The starting design is a 94-residue minibinder that lays its helix 4 across a largely helical surface of the target, a bacterial C_GCAxxG_C_C family protein. Structures and binding outcomes here are all computed, and none has been measured.

Target sequence: MSDQARRARELFREGFSCSQAVFTPYAVEAGLPPETALKLSQVLGGGMSHLGLTCGAVTGALLVLSLNFGRTRAEDKAAKELTYALAGKFVQRFTEKFGSINCSDLIGCSLKTPQGLALATEHDLFQKFCTGYVEEACRLLDEIIKEGRGKQ

Starting binder sequence: SRFTGRRFNSPAGQREFLRLLRERLGDQADELIEVMENFGSSRNFFFLIRQYLMLQGDVDDLVEFLRERLGPEIDFDDDVYDALRDIIREILNQ

Structure prediction before any mutation:
Amino acid sequence: MSDQARRARELFREGFSCSQAVFTPYAVEAGLPPETALKLSQVLGGGMSHLGLTCGAVTGALLVLSLNFGRTRAEDKAAKELTYALAGKFVQRFTEKFGSINCSDLIGCSLKTPQGLALATEHDLFQKFCTGYVEEACRLLDEIIKEGRGKQ
Amino acid sequence: SRFTGRRFNSPAGQREFLRLLRERLGDQADELIEVMENFGSSRNFFFLIRQYLMLQGDVDDLVEFLRERLGPEIDFDDDVYDALRDIIREILNQ
């Protein structure tokens, strides 16, 4: 397990969301202050503010790919296309392994109902399932970042 | 492993699971199906099984996890949990 995956697991075990856990180690390595990285990624937890939409491990990973490869000039078509291609690979590989990128699918429980949210928190479903999603997101990121740097 | 849980989020695997459940548990299958809706939907429940097996890898541990989740709401007999274990293993072998 990589240093970034280990750090992400530690952050997640401390109680940070899966989006904060995945994004923050890579953001800090890129020079962002830890507090800034945690704040930027926090709302993406619980599948975008606990709506059960896209998993925070996925959205956190997409932020990492943007940070490493994203364009900063609107005319930079090469950076735009590379970043989208790498994001597409991440989503494809994550979906192939886990069957979905939606938080409610990934934890087996709806977060949109009081009953589903209570079940998720009462039985620790986030920690039981999302630790694995956080770790795999980091593993995929390491592979895909390496592939993307080979294309630059 | 990649094939461990895949049938639980396919329509064919879900139909087979429900068929076996009804065949072996009769009226208790309907009670269990109703409790599955507490996860939000049957889709959520089947994903829970799939993800659990993918990440934790143990059918016996999954059944004990389900016993903990289901036991407080409805006091199912050990026969229900034994049937769940057998059905899950049977689906995984298909």
């Amino acid at each position: 397990m990589s240093d970034q995956a280990r750090r992400a697991r530690e952050l997640f075990r401390e109680g940070f969301s899966c989006s904060q856990a995945v994004f923050t180690p890579y953001a800090v390595e890129a020079g962002l202050p830890p507090e800034t990285a945690l704040k930027l990624s926090q709302v993406l937890g619980g599948g975008m503010s606990h709506l059960g939409l896209t998993c925070g491990a996925v959205t956190g990973a997409l932020l990492v790919l943007s940070l490493n490869f994203g364009r900063t000039r609107a005319e930079d078509k090469a950076a735009k296309e590379l970043t989208y291609a790498l994001a597409g690979k991440f989503v494809q590989r994550f979906t192939e392994k886990f069957g979905s990128i939606n938080c409610s699918d990934l934890i087996g429980c709806s977060l949109k109902t009081p009953q589903g949210l209570a079940l998720a928190t009462e039985h620790d479903l986030f920690q039981k399932f999302c630790t694995g999603y956080v770790e795999e997101a980091c593993r995929l990121l390491d592979e895909i970042i390496k592939e993307g740097r080979g294309k630059q | 492993s990649r094939f461990t849980g895949r049938r639980f989020n396919s329509p064919a695997g879900q139909r087979e699971f429900l068929r076996l459940l009804r065949e072996r548990l009769g009226d208790q299958a309907d009670e269990l199906i109703e409790v599955m809706e507490n996860f939000g939907s049957s889709r959520n429940f089947f994903f829970l099984i799939r993800q659990y097996l993918m990440l934790q890898g143990d059918v016996d541990d999954l059944v004990e996890f389900l016993r903990e989740r289901l036991g407080p709401e409805i006091d199912f007999d050990d026969d229900v949990y034994d049937a769940l274990r057998d059905i899950i293993r049977e689906i995984l072998n298909q």

Residues cited with numbers of 96 and above are the target's, and lower numbers are the binder's. Along helix 4, R43, N44 and F47 meet the target around S104 and D105, while L48, Q51, Y52 and L55 gather around target F129. R50 and M54 lie against target K97 and F98. On the flanks, R6 reaches target E96, F39 forms a backbone hydrogen bond with target S110, and helix 5 faces target H123, L125 and K128. Each candidate is made from the best design so far, the parent, and is compared with it.

The first candidate carries L48F, in helix 4, where the leucine rests against target G108 and F129. It ranks worse, and the starting design remains the parent. The phenylalanine version cannot be placed on the target with confidence, so there are no contacts to interpret. The ring may be hard to accommodate in the interface as it stands.

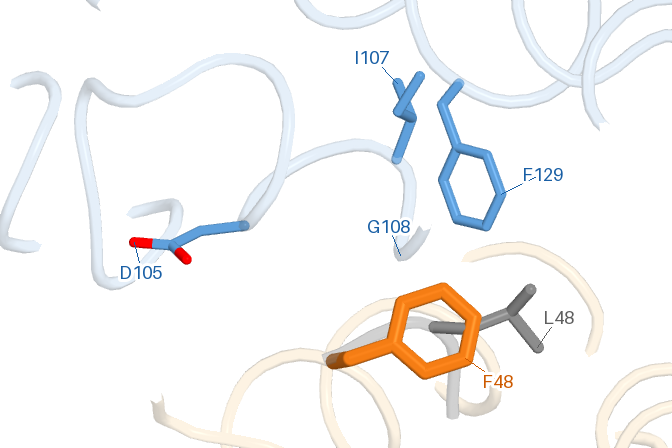
L48F near target D105, G108 and F129, with the old side chain in gray, the new one in orange and target residues in blue. Here and below, any dashes link polar atoms that lie close in one sampled model; only those that persist from model to model count as bonds in the text.

Q51N shortens a helix 4 glutamine that hydrogen-bonds to the target's F98 backbone and Y133 and touches L106 and F129. The candidate is a better predicted binder and becomes the parent. N51 keeps the backbone bond and now leans on F98. The pose shifts: F47 also reaches F98, and R43 trades its salt bridge with target D105 for a bond to the G99 backbone, while F39 lets go of S110. The shorter amide may let the helix settle closer to F98.

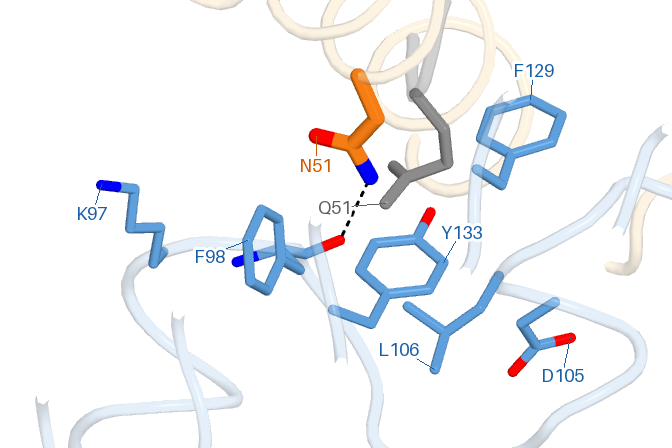
Q51N among target F98, L106, F129 and Y133.

In helix 5, R69I replaces an arginine that, in this parent, bonds to the target's G108 backbone and lies against L119. This ranks better and is kept. I69 contacts target H123, and the pose moves again. F39 recovers its backbone bond with S110 and meets C109 and L119, while the new contacts of R43 and F47 disappear. A compact nonpolar side chain probably suits this spot better than a long charged one, though the rearrangement may contribute too.

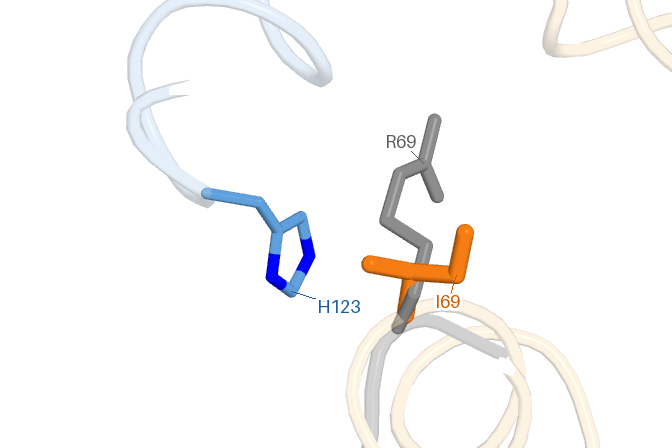
R69I beside target H123, with the old binder laid onto the new pose.

L48F comes up again, now alongside N51 and I69, with the leucine still against target G108 and F129. This time the result is a better predicted binder, and the edit is carried forward. F48 retains those neighbors and extends to target L125, and F65 exchanges F129 for H123. The intervening edits and pose shifts have plausibly made room for the ring, so the same substitution can have opposite effects in different backgrounds.

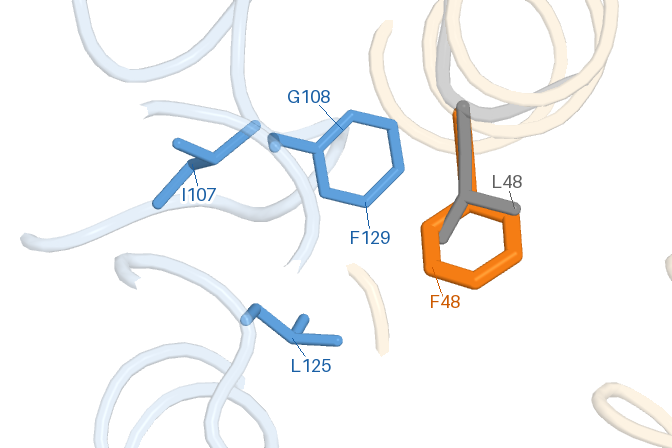
L48F among target G108, L125 and F129.

The next candidate combines R43M, N51P and I69L. In the parent, R43 forms a salt bridge with target D105, N51 bonds to the F98 backbone and Y133 and touches F129, and I69 sits against L119 and H123. The combination ranks far worse and is dropped. No reliable binding arrangement emerges. Proline in the middle of helix 4 is a natural suspect, since it disrupts helices and has no side-chain amide, but methionine also gives up the salt bridge, and the effects cannot be separated.

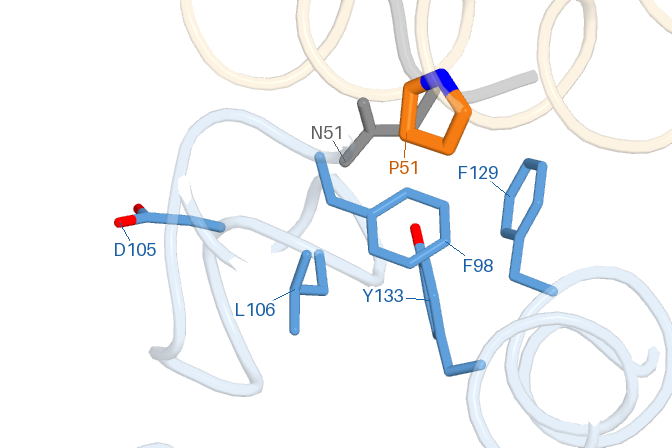
N51P near target F98, L106, F129 and Y133.

L55V trims a helix 4 leucine nestled among target F98, F129, G132 and Y133. Predicted binding is far poorer, so the leucine stays. V55 still touches F129, G132 and Y133 but no longer reaches F98. The leucine's full length seems necessary to fill this aromatic hollow, and valine is also less favorable in a helix.

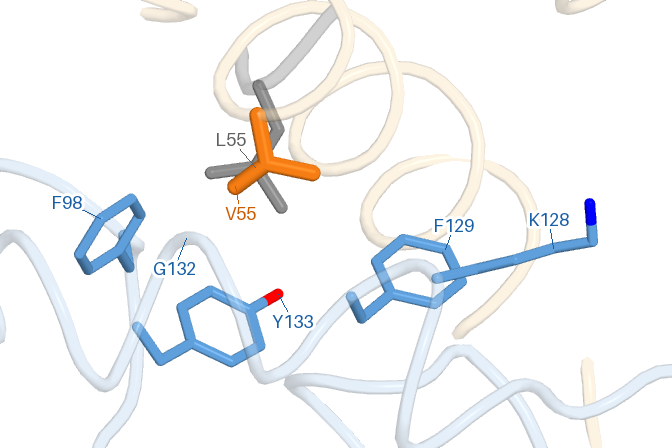
L55V among target F98, F129, G132 and Y133.

With F48K, lysine replaces the ring that covers target G108, L125 and F129. The candidate ranks far worse and is set aside. K48 bonds to the G108 backbone but leaves L125 and F129. The pose shifts, breaking the links from F39 to S110, R43 to D105 and N44 to S104, although E68 finds target H123 and K128. A charged group is probably a poor substitute for nonpolar cover here.

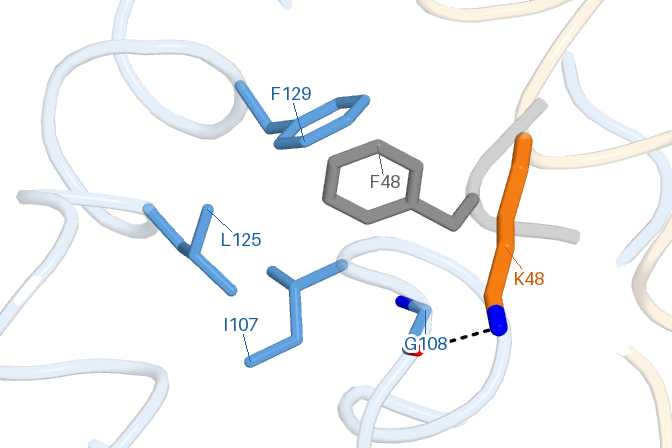
F48K near target G108, L125 and F129.

N44H alters a helix 4 asparagine that bonds to the target's S104 backbone and touches C109 and S110. It ranks better, making this the new parent. H44 lies against the same residues without the hydrogen bond. The flat ring may cover this stretch of the target more fully, which would outweigh the lost bond.

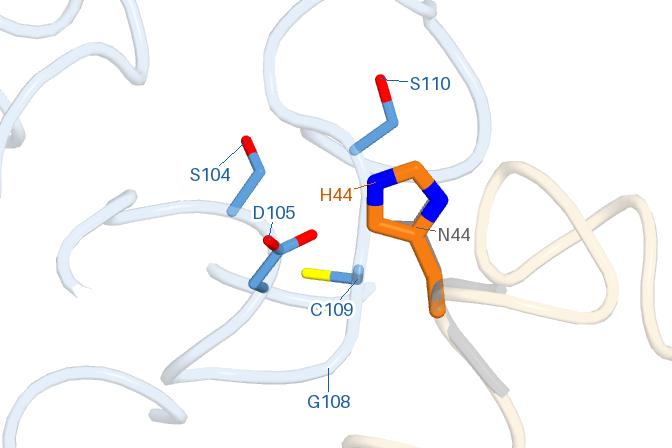
N44H beside target S104, G108, C109 and S110.

Y52I exchanges a helix 4 tyrosine that leans on target F129. The outcome is a far poorer predicted binder, and the parent stands. I52 still touches F129, but the neighbors are disturbed: R50 loses its bond to the K97 backbone and turns to Y133, N51 loses its bond to the F98 backbone, and M54 leaves K97. The aromatic ring may help seat the helix in a way that a branched aliphatic side chain cannot.

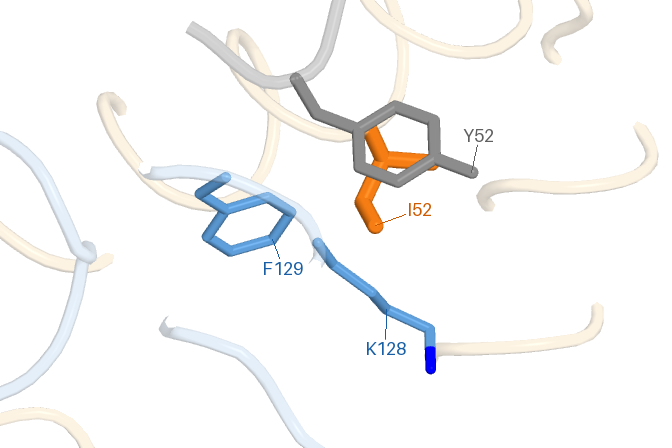
Y52I next to target K128 and F129.

In helix 3, F39Y adds a hydroxyl to a residue whose backbone bonds with target S110 and whose ring touches L119. It ranks worse and is not kept. Y39 preserves both interactions and also reaches Q115 and G116, while Q56 and E68 gain hydrogen bonds to the target. These added contacts do not explain the decline.

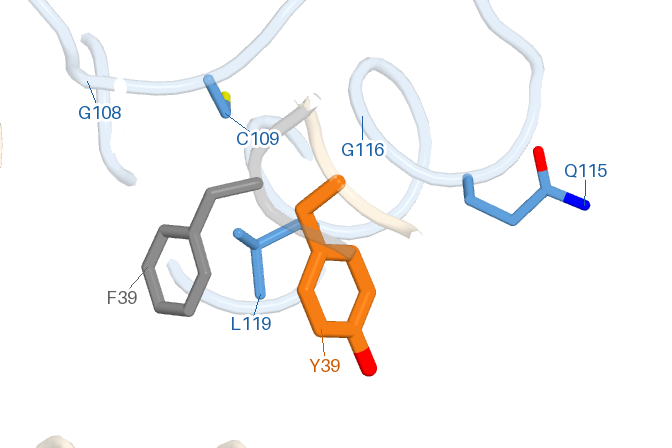
F39Y near target Q115, G116 and L119.

Y52D puts an acid in place of the tyrosine beside target F129. This is a poorer predicted binder, so Y52 remains. D52 forms a salt bridge with target K128 and still touches F129. As with isoleucine, keeping some contact with F129 is not enough, which suggests that the ring itself matters.

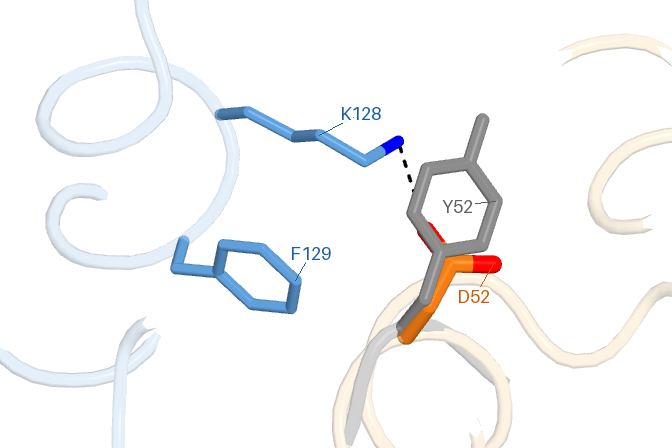
Y52D next to target K128 and F129.

F65D replaces a helix 5 phenylalanine lying over target H123, L125 and K128. The ranking is about the same, and the parent is unchanged. D65 gives up the ring's contacts for a salt bridge with K128, and M54 loses touch with F98. At this flanking position, charge pairing apparently makes up for the lost nonpolar contact.

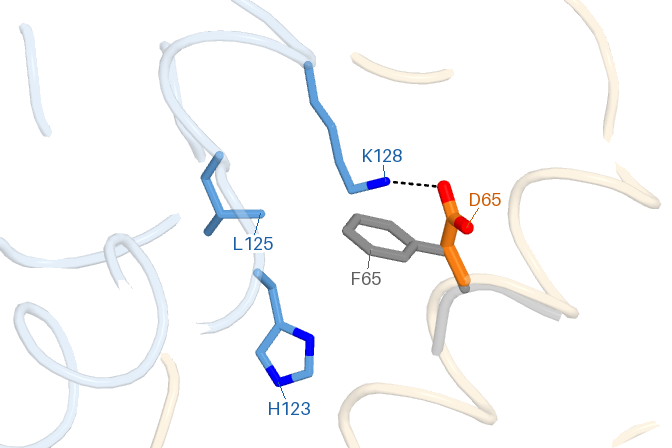
F65D near target H123, L125 and K128.

F47R changes the helix 4 ring that spans target G99, S100 and D105. The candidate ranks worse and is discarded. R47 touches only D105, with no salt bridge, and N51 moves its hydrogen bonding from the F98 backbone to that of D105 and L106. A flat ring probably fits over the small G99 and S100 better than a flexible arginine does.

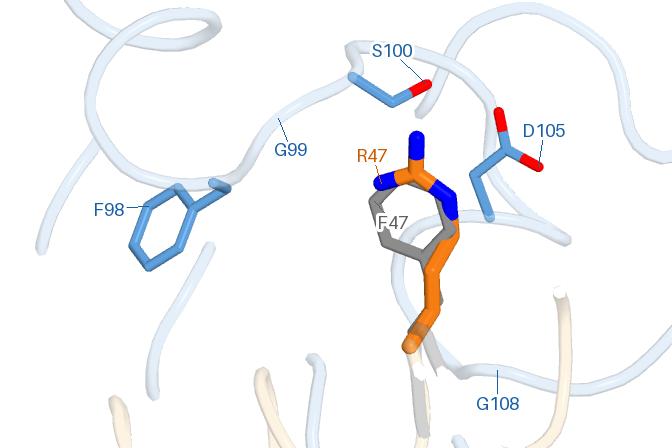
F47R near target G99, S100 and D105.

F3W enlarges a loop residue that has no consistent contact with the target. Predicted binding is essentially unchanged, and F3 is retained. The tryptophan finds no lasting partner either, which likely explains the lack of effect.

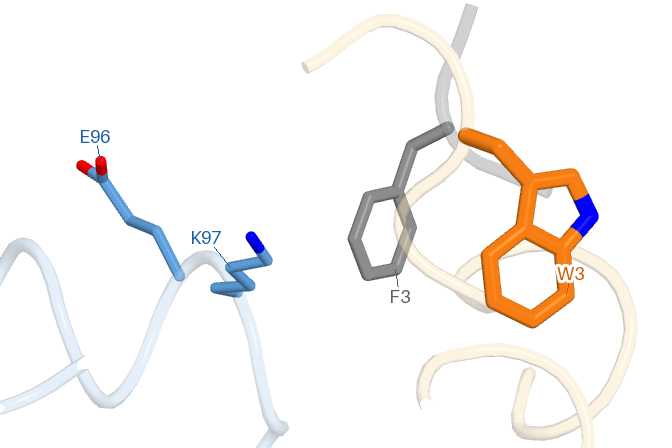
F3W with target E96 and K97.

M54E, Q56H and P72D arrive together. In helix 4, M54 rests on target K97 and F98 and Q56 only grazes K128, while P72 in helix 5 makes no regular contact. The candidate ranks better, and all three edits pass to the new parent. E54 keeps the methionine's contacts and adds a salt bridge with K97, and H56 bonds to the K128 backbone. D72 bonds to H123, though it lies near the like-charged E122. R6 and E68 also gain bonds, to the target's E96 backbone and H123 respectively. The added polar pairing is a plausible cause, but no single edit can be credited.

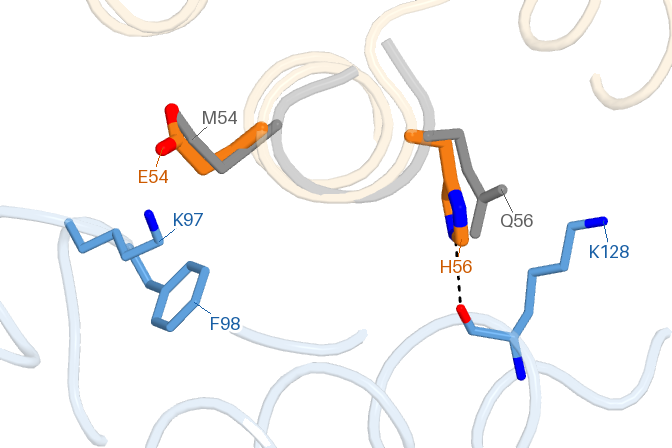
M54E and Q56H near target K97, F98 and K128.

E68I replaces a helix 5 glutamate that lies against target H123 and hydrogen-bonds to it. The result is a poorer predicted binder, so E68 stays. I68 makes only glancing contact with H123. Isoleucine cannot accept a hydrogen bond, and that loss is the likely cost.

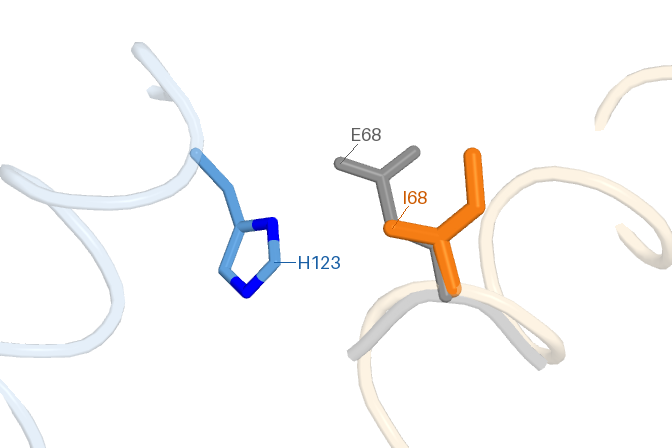
E68I beside target H123.

I69V shortens the isoleucine that touches target L119 and H123. It ranks about level with the parent, which is retained. V69 keeps both contacts, so a small branched nonpolar side chain appears sufficient.

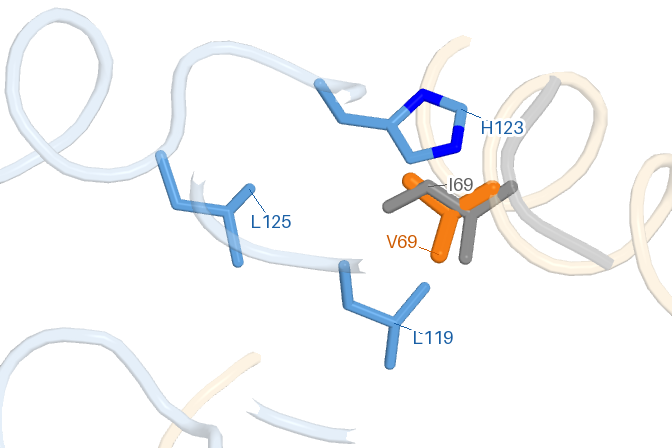
I69V near target L119, H123 and L125.

N51T edits the asparagine that bonds to the target's F98 backbone and Y133 and touches F98 and F129. This ranks worse and is not adopted. T51 keeps Y133 and F129 but turns from F98 to L106, bonding to its backbone. R50 also loses its bond to the F98 backbone, and E54 loosens against K97. Glutamine reached that backbone and threonine does not, so asparagine probably offers the suitable group at the better length.

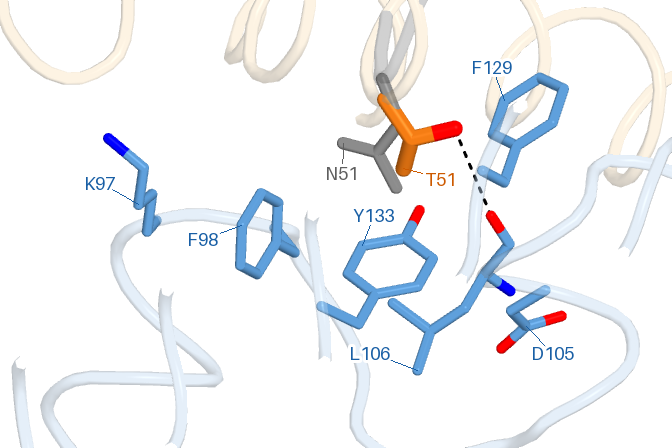
N51T among target F98, L106, F129 and Y133.

The best design overall carries N44H, L48F, Q51N, M54E, Q56H, R69I and P72D. It ranks far better than the start, and its interface is predicted with confidence.

Final binder sequence: SRFTGRRFNSPAGQREFLRLLRERLGDQADELIEVMENFGSSRHFFFFIRNYLELHGDVDDLVEFLREILGDEIDFDDDVYDALRDIIREILNQ

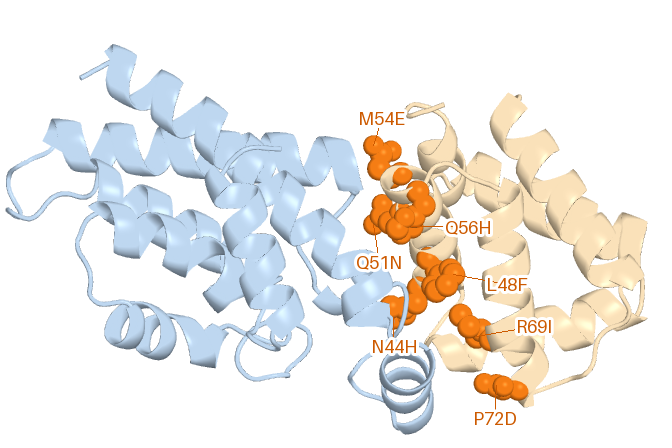
The final complex, with the target in pale blue, the binder in pale orange and side chains that differ from the start as orange spheres.

The predictions favor a binder whose helix 4 covers the target's F98, F129 and Y133 with well-fitted side chains. That means leucine at binder position 55, tyrosine at 52, and asparagine at 51 to bond with the F98 backbone and Y133. They also favor phenylalanine at 47 over target G99 and S100, histidine at 44 against the stretch from S104 to S110, and phenylalanine at 48 against L125 and F129, though the last helps only after positions 51 and 69 have changed.

Around this core, the favored design has phenylalanine at 39 and a compact nonpolar residue at 69, both near target L119, with glutamate at 68 for H123. It keeps R43 paired with target D105 and includes E54, H56 and D72, whose benefit is seen only as a group. Positions 3 and 65 tolerate the substitutions tried. The predictions argue against charge at 47, 48 or 52, against valine, isoleucine and threonine at 55, 52 and 51 respectively, and probably against proline within helix 4. An added salt bridge or hydrogen bond does not reliably repay the loss of a well-seated ring in the core.